Reading a Designed Interface, One Replacement at a Time

The starting design is a 74-residue minibinder, and it sits with its third and fourth helices and its short C-terminal tail against the target, a putative gamma-glutamylcyclotransferase from Oceanospirillaceae. Nothing here was measured in a laboratory; the structures and the binding outcomes alike are computational predictions.

Target sequence: MDRLFTYGTLMIPEVIDTVLGRPAGCASHAELPDYACFRVRNCQFPAILAASGHATHGRLYQDIAPTAFQRLDLYEGALYQRCRVCVRLDDGRSLDAWTYVLHGRYRAQLTRESWDYEYFVSRQLEGFLKRLRGSA
Starting binder sequence: SEEERFEKLKELFKRMVKKLKEKGLDAEEYEEALEGKGDEKKFLEAFVDLFFEYVNNGLLSEDEAEEIYDFMPK

Computed backbone of the complex, before any changes:
């Protein structure tokens, strides 16, 4: 069992629960220092890369099983690498966790545009879930 | 099934490669990935490479976007 830090589509319960095939459980707010989060070129989702002085806000899931990480790896695919990072919780604790960082091969594909979470949820999520679940 | 989904990806890949070639772009790397029949992971890496080359050369249309994103990592 281990921790997962999320900053993109996996922050959304319907998305992560679908990927895992079971409820992911409660998430805590967390921050990942020295990583910048931007939208990927021509995609509806973001990625992060190491960037001194930046911070990425997200959610931390605990008690994620090894088999769940296999599913997450397939979901994230070749665009990302699973990396070990240290995140900070609202209470000041720092915890090690897995996260998905843009593979260096695709560094040029990261834009400088912020990913608009509220826009994604309100306008894109329904279509996204249909594709993820194979119902469309 | 995963096998049905993989076959759909291969068909999409073939169509994307065809369009790349029609534009006079080098597709040898991608054709080799189709013929390899090897490691699924390596094929998926080739698909992500193809996606960005396809997009960077202005080949992605609105009509294709939904189908292509179905297979992109998220």
């Amino acid at each position: 069992m281990d921790r997962l830090f999320t900053y993109g589509t996996l922050m959304i319960p319907e998305v992560i629960d679908t990927v895992l095939g079971r409820p992911a459980g409660c998430a805590s707010h967390a921050e990942l220092p020295d990583y910048a989060c931007f939208r990927v070129r021509n995609c509806q989702f973001p990625a992060i890369l190491a960037a001194s002085g930046h911070a990425t806000h997200g959610r931390l899931y605990q008690d994620i099983a090894p088999t769940a990480f296999q599913r997450l790896d397939l979901y994230e695919g070749a665009l990302y690498q699973r990396c070990r990072v240290c995140v900070r919780l609202d209470d000041g604790r720092s915890l090690d966790a897995w996260t998905y960082v843009l593979h260096g091969r695709y560094r040029a594909q990261l834009t400088r545009e912020s990913w608009d979470y509220e826009y994604f949820v309100s306008r894109q999520l329904e279509g996204f879930l249909k594709r993820l679940r194979g119902s469309a | 099934s995963e096998e049905e989904r993989f076959e759909k990806l291969k068909e999409l890949f073939k169509r994307m490669v065809k369009k790349l070639k029609e534009k006079g772009l080098d597709a040898e790397e991608y054709e080799e990935a189709l013929e390899g029949k090897g490691d699924e992971k390596k094929f998926l890496e080739a698909f992500v490479d193809l996606f960005f080359e396809y997009v960077n050369n202005g080949l992605l249309s609105e009509d294709e976007a939904e189908e292509i994103y179905d297979f992109m990592p998220k």

In the starting model, helix 3 of the binder lies along the target's loop residues V40 to C43 and reaches R105 and Y106. Its F52 packs among the target's V40, L79, Y106 and Q109, while its D49 pairs with R105. Helix 4 faces N42 and R131, and the tail rests near G77, L79 and Y75. Each trial below changes one or two binder residues in the current lead, meaning the best design so far. A replacement is carried forward only if the variant is predicted to bind better.

Q: Is the N56Q variant worse at binding the target than the current lead?

A: Yes, it is predicted to be worse, so N56 stays. This helix 3 asparagine hydrogen-bonds to the target's R41. Glutamine carries the same amide on a longer side chain, and the model finds no dependable position for it. Perhaps the extra length spoils the fit.

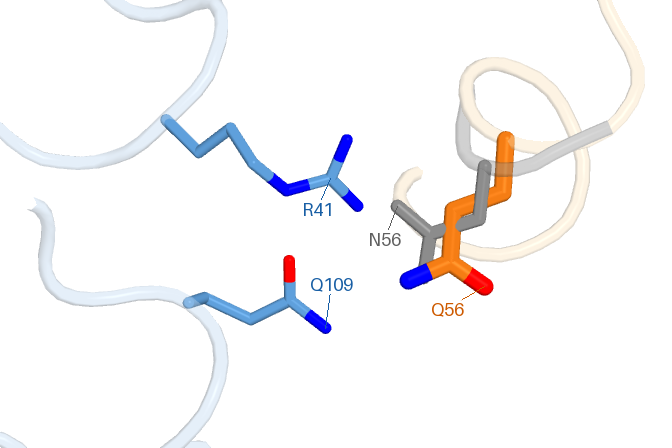
Close-up of N56Q with the target's R41 and Q109, showing the old side chain in gray, the new one in orange and the target's residues in blue. Each close-up shows one of several predicted models, with close polar atoms joined by dashes; the description keeps to bonds found in a majority of the models.

Q: Does the variant with Y69S and F71W, both on helix 4, hold on to the target more tightly?

A: Seemingly yes; predicted binding improves, and both replacements join the lead. Y69 packs on the target's N42 and C43 and hydrogen-bonds to the backbone of N42; S69 keeps only the hydrogen bond. F71 has no steady contact, whereas W71 packs on R131. The larger aromatic surface may help there, but the two changes came together and neither can be credited alone. The binder's E66 also loses its salt bridge with R131.

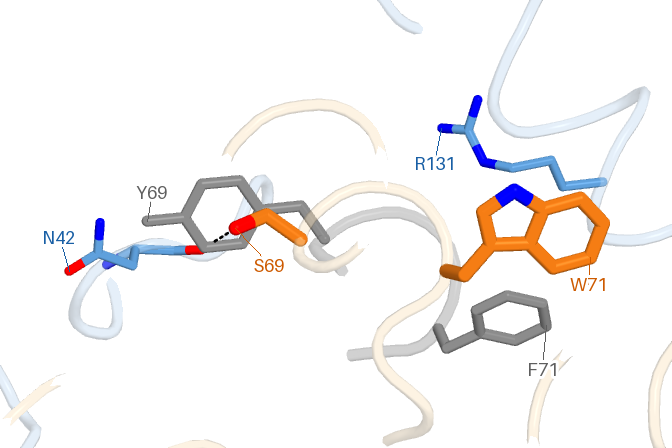
Close-up of Y69S and F71W with the target's N42 and R131, the old binder laid onto the new pose.

Q: Assume R5Q were introduced on helix 1. Is binding to the target predicted to drop?

A: Yes, it is predicted to drop, and R5 is kept. The arginine's side chain hydrogen-bonds to the backbone of the target's R131. The modelled position of Q5 is too uncertain to read. Glutamine can still hydrogen-bond, but it is shorter, so it may not reach as well.

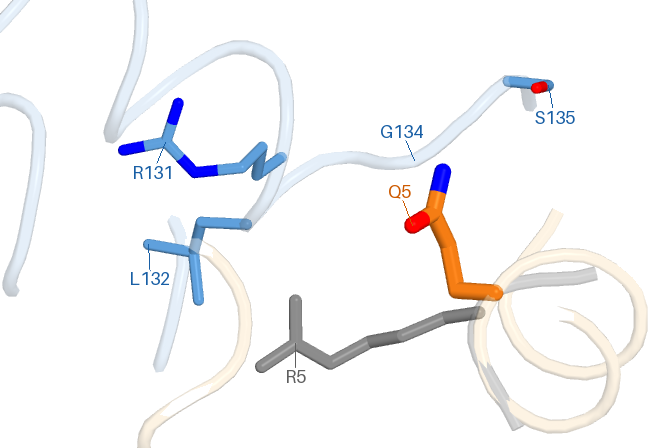
Close-up of R5Q with the target's R131, L132, G134 and S135, the variant laid onto the earlier design's pose.

Q: Relative to the current lead, is the variant with F52M on helix 3 and K74P at the end of the tail a tighter or a looser binder of the target?

A: Looser, by a wide margin in the prediction; neither replacement is kept. F52 packs on V40, L79, Y106 and Q109. K74 forms a salt bridge with E76, hydrogen-bonds to T9 and packs on several neighbors. Neither new residue is placed reliably. Methionine lacks the aromatic ring and proline lacks the positive charge, so either loss could matter, and the trial cannot separate them.

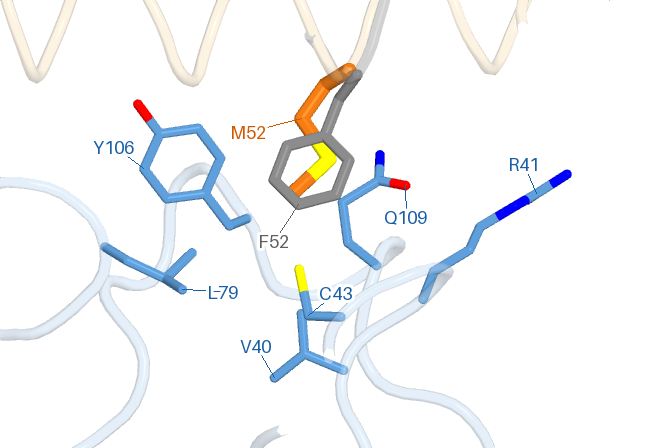
Close-up of F52M with the target's V40, R41, C43, L79, Y106 and Q109, the variant laid onto the earlier design's pose.

Q: Would you expect F51Y on helix 3 together with P73R in the tail to destabilise the binder–target complex?

A: No, the complex is likely stabilised, according to the prediction, and both replacements enter the lead. F51 packs on N42; Y51 instead hydrogen-bonds to that residue's backbone. P73 has no steady contact, while R73 forms a salt bridge with E76, hydrogen-bonds to Y80 and packs on F45, Y75 and Y80. A positive charge beside E76 is a plausible source of the gain, though the tyrosine may share in it. Some helix 4 contacts are lost, including W71's packing on R131.

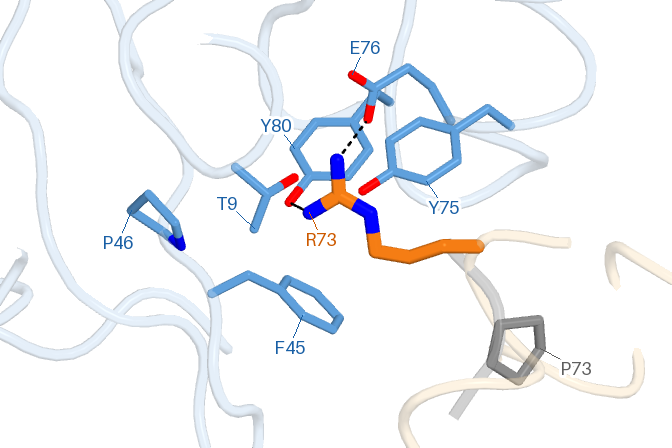
Close-up of P73R with the target's T9, F45, P46, Y75, E76 and Y80.

Q: We would like to know, if possible, whether the D49W variant should be considered a downgrade from the current lead.

A: Yes, a severe downgrade in predicted binding, so D49 remains. This helix 3 aspartate forms a salt bridge with the target's R105 and hydrogen-bonds to Y106. Tryptophan is bulky and uncharged, so it cannot replace the salt bridge, and the model does not settle on a place for it.

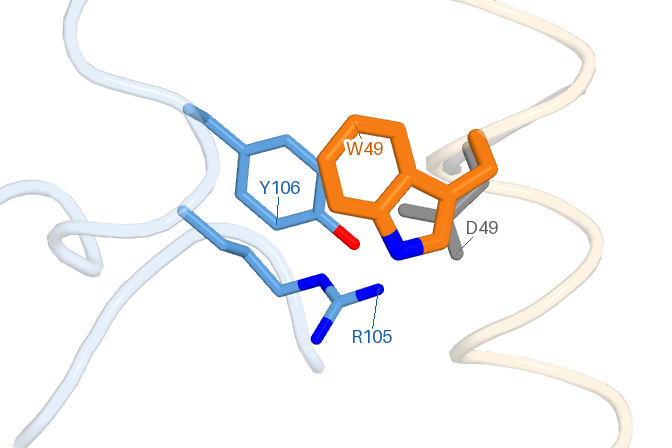
Close-up of D49W with the target's R105 and Y106, the variant laid onto the earlier design's pose.

Q: Is the variant with V55Y on helix 3 and R73Q in the tail worse at binding the target than the current lead?

A: Yes, it is predicted to be much worse, and the lead is unchanged. Y55 packs on R41 and N42, just as V55 does. Q73 keeps the packing on F45, Y75 and Y80, but a hydrogen bond to E76 takes the place of the salt bridge, and the hydrogen bond to Y80 goes. Losing the positive charge may contribute; the bulk of Y55 could too.

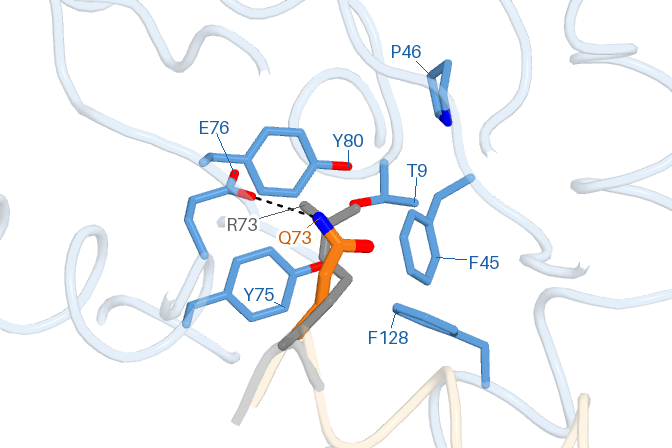
Close-up of R73Q with the target's T9, F45, P46, Y75, E76, Y80 and F128.

Q: Does the D70F variant, changed on helix 4, hold on to the target more tightly?

A: Seemingly yes; binding is predicted to improve, and F70 joins the lead. D70 has a salt bridge with the target's R131 and packs on R131 and F128. F70 gives up the salt bridge but packs on F128, R131 and L132. A likely reason is that a greasy aromatic ring suits F128 and L132 better than a charged group does.

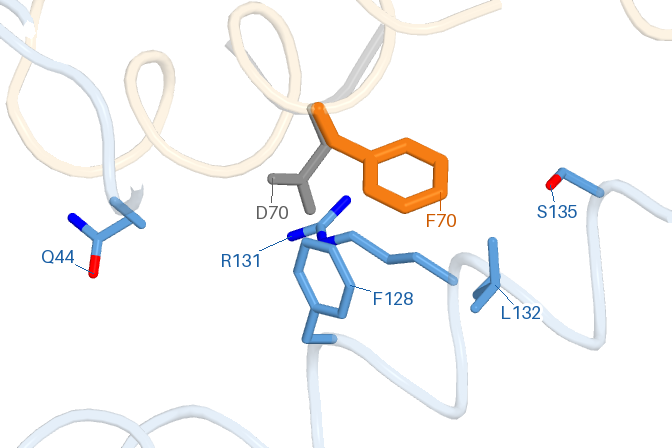
Close-up of D70F with the target's Q44, F128, R131, L132 and S135.

Q: Assume N56D on helix 3 and F70R on helix 4 were introduced. Is binding to the target predicted to drop?

A: Yes, it is predicted to drop sharply, and both are left out. N56 now makes only slight contact with R41 and Q109, while F70 packs on F128, R131 and L132. Neither new side chain has a trustworthy modelled position. An arginine at 70 would bring positive charge near the target's own R131, a probable problem, but the share due to N56D is unknown.

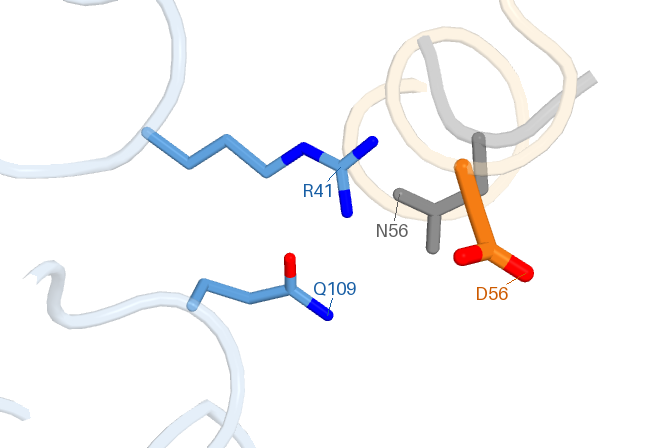
Close-up of N56D with the target's R41 and Q109, the variant laid onto the earlier design's pose.

Q: Relative to the current lead, is the Y51I variant a tighter or a looser binder of the target?

A: Looser, and the predicted loss is large, so Y51 stays. On helix 3, the tyrosine's side chain hydrogen-bonds to the backbone of N42. Isoleucine has no polar group in its side chain to do that, which probably explains much of the loss. Its own placement is uncertain.

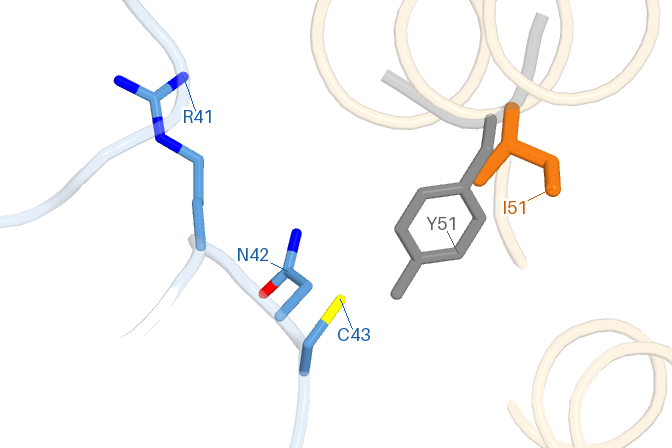
Close-up of Y51I with the target's R41, N42 and C43.

Q: Would you expect V48I on helix 3 and S69I on helix 4 to destabilise the binder–target complex?

A: Yes, the complex is likely destabilised in the prediction, and neither is adopted. Yet the contacts at both sites grow: I48 adds L79 to the A78 and Y106 that V48 packs on, and I69 adds F45 to S69's C43. Elsewhere, V55 loses R41 and F70 loses F128. The added bulk may shift these neighbors, but which replacement is responsible stays open.

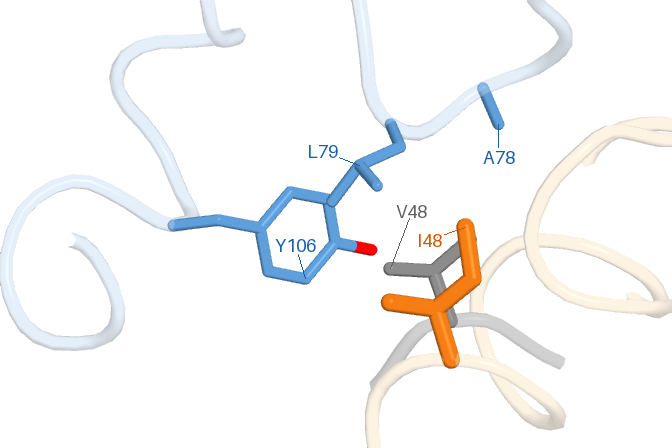
Close-up of V48I with the target's A78, L79 and Y106.

Q: We would like to know, if possible, whether the F70H variant should be considered a downgrade from the current lead.

A: Yes, a predicted downgrade, and F70 is retained. The phenylalanine packs on F128, R131 and L132. H70 packs only on R131, adding a side-chain hydrogen bond to that residue's backbone. Histidine is aromatic too, but smaller and more polar, so it probably suits the greasy neighbors less well.

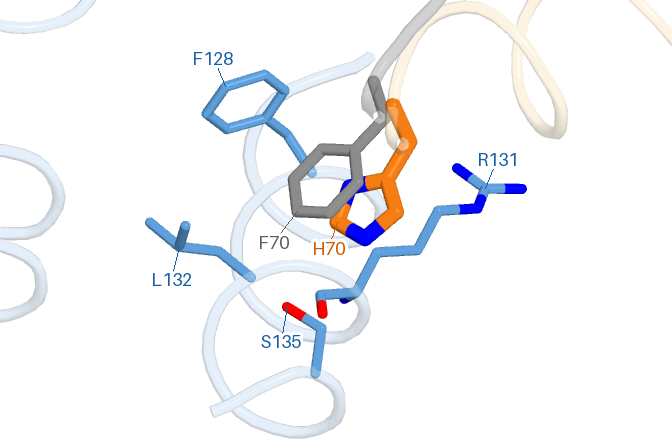
Close-up of F70H with the target's F128, R131, L132 and S135.

Q: Is the variant with N56S on helix 3 and E66K on helix 4 worse at binding the target than the current lead?

A: Yes, it is predicted to be worse, and the lead stands. S56 grazes R41 alone, where N56 lightly touches both R41 and Q109. E66 packs on Q44, while K66 makes only faint contact with Q44 and R131. Lysine places a positive charge near positively charged R131, which may be unfavorable, though serine's part cannot be ruled out.

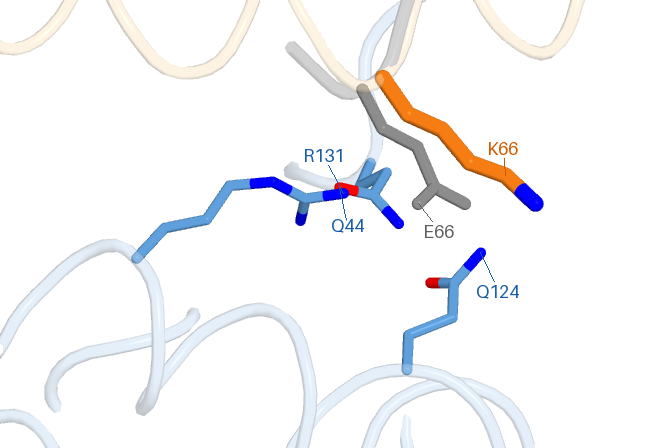
Close-up of E66K with the target's Q44, Q124 and R131.

Q: Does the variant with Y51N on helix 3 and R73M in the tail hold on to the target more tightly?

A: Seemingly not; its predicted grip loosens greatly, and both are dropped. Y51 hydrogen-bonds to the backbone of N42, while R73 hydrogen-bonds to T9 and packs on F45, Y75 and Y80. Neither newcomer can be placed with confidence. Asparagine is smaller and has no ring, and methionine has no charge; the trial does not show which loss costs more.

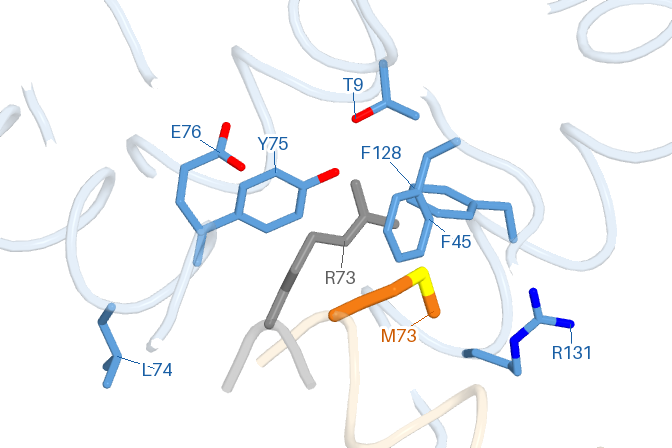
Close-up of R73M with the target's T9, F45, L74, Y75, E76, F128 and R131.

Q: Assume L44A were introduced on helix 3. Is binding to the target predicted to drop?

A: No, it is predicted to rise, and A44 joins the lead. The contacts do not explain why. Leucine and alanine both make only marginal contact with the target's A78, and R73 even loses its packing on Y80.

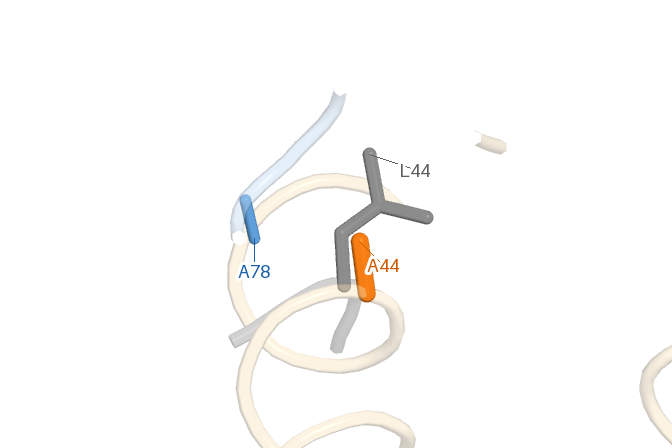
Close-up of L44A with the target's A78.

Q: Relative to the current lead, is the A65I variant, changed on helix 4, a tighter or a looser binder of the target?

A: Looser, by a large predicted margin, so A65 is kept. Alanine only grazes N42, whereas isoleucine packs on it. More contact does not help here, perhaps because the bulkier side chain crowds the interface. E66 also loses a hydrogen bond to Q44.

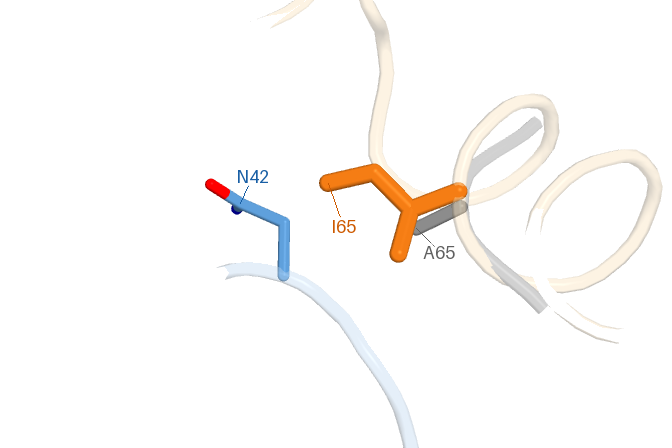
Close-up of A65I with the target's N42.

Q: Would you expect E45I and Y54A, both on helix 3, to destabilise the binder–target complex?

A: No, the complex is likely stabilised, by prediction, and both replacements are carried forward. I45 keeps the backbone hydrogen bond that E45 makes to Y106 and adds packing on R105. Position 54 has no steady contact before or after. The new packing is a reasonable explanation, but Y54A is not tested alone. E66 also regains its salt bridge with R131.

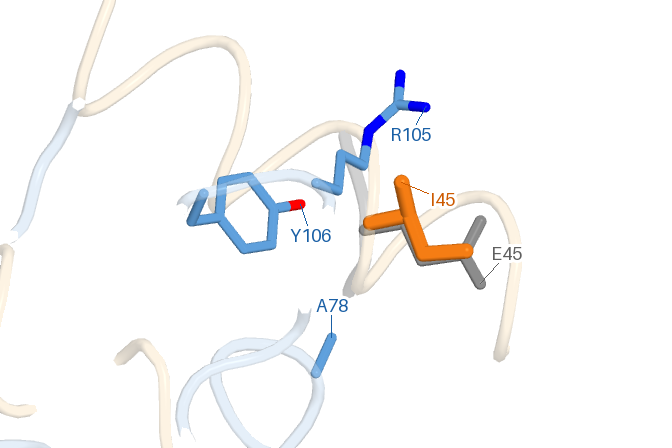
Close-up of E45I with the target's A78, R105 and Y106.

This last variant is the overall best, and it is predicted to bind far better than the starting design. It carries L44A, E45I, F51Y, Y54A, Y69S, D70F, F71W and P73R.

Final binder sequence: SEEERFEKLKELFKRMVKKLKEKGLDAEEYEEALEGKGDEKKFAIAFVDLYFEAVNNGLLSEDEAEEISFWMRK

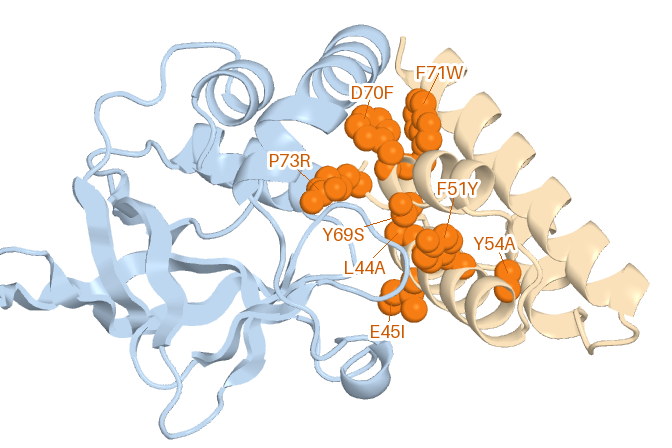
The whole final complex, with the target in pale blue, the binder in pale orange and the side chains that differ from the start as orange spheres.

What does this target want from a binder? On helix 3, the predictions favor an aspartate at 49 to pair with R105 and a tyrosine at 51 to hydrogen-bond to the backbone of N42. They also favor keeping F52 among V40, L79, Y106 and Q109, although its one replacement was tried alongside a change at K74. N56 is best left alone: glutamine is worse by itself, and aspartate and serine appear only in losing pairs. Isoleucine at 45 looks helpful, with the doubt that it arrived with Y54A.

On helix 4, position 70 wants a greasy aromatic side chain against F128 and L132; aspartate and histidine both do worse, and arginine fails in a pair. Small alanine suits 65. Serine at 69 and tryptophan at 71 came in together, so their separate value is unknown. A negative charge at 66 makes sense near R131. In the tail, arginine at 73 suits the surroundings of E76, Y75 and F45, though every test there was paired, and K74 is worth keeping with similar caution.

What to avoid, on these predictions, is giving up the charge that pairs with R105, putting positive charge near R131, and adding bulk simply to gain contacts, since A65I touches more of the target and is still predicted to bind far less well.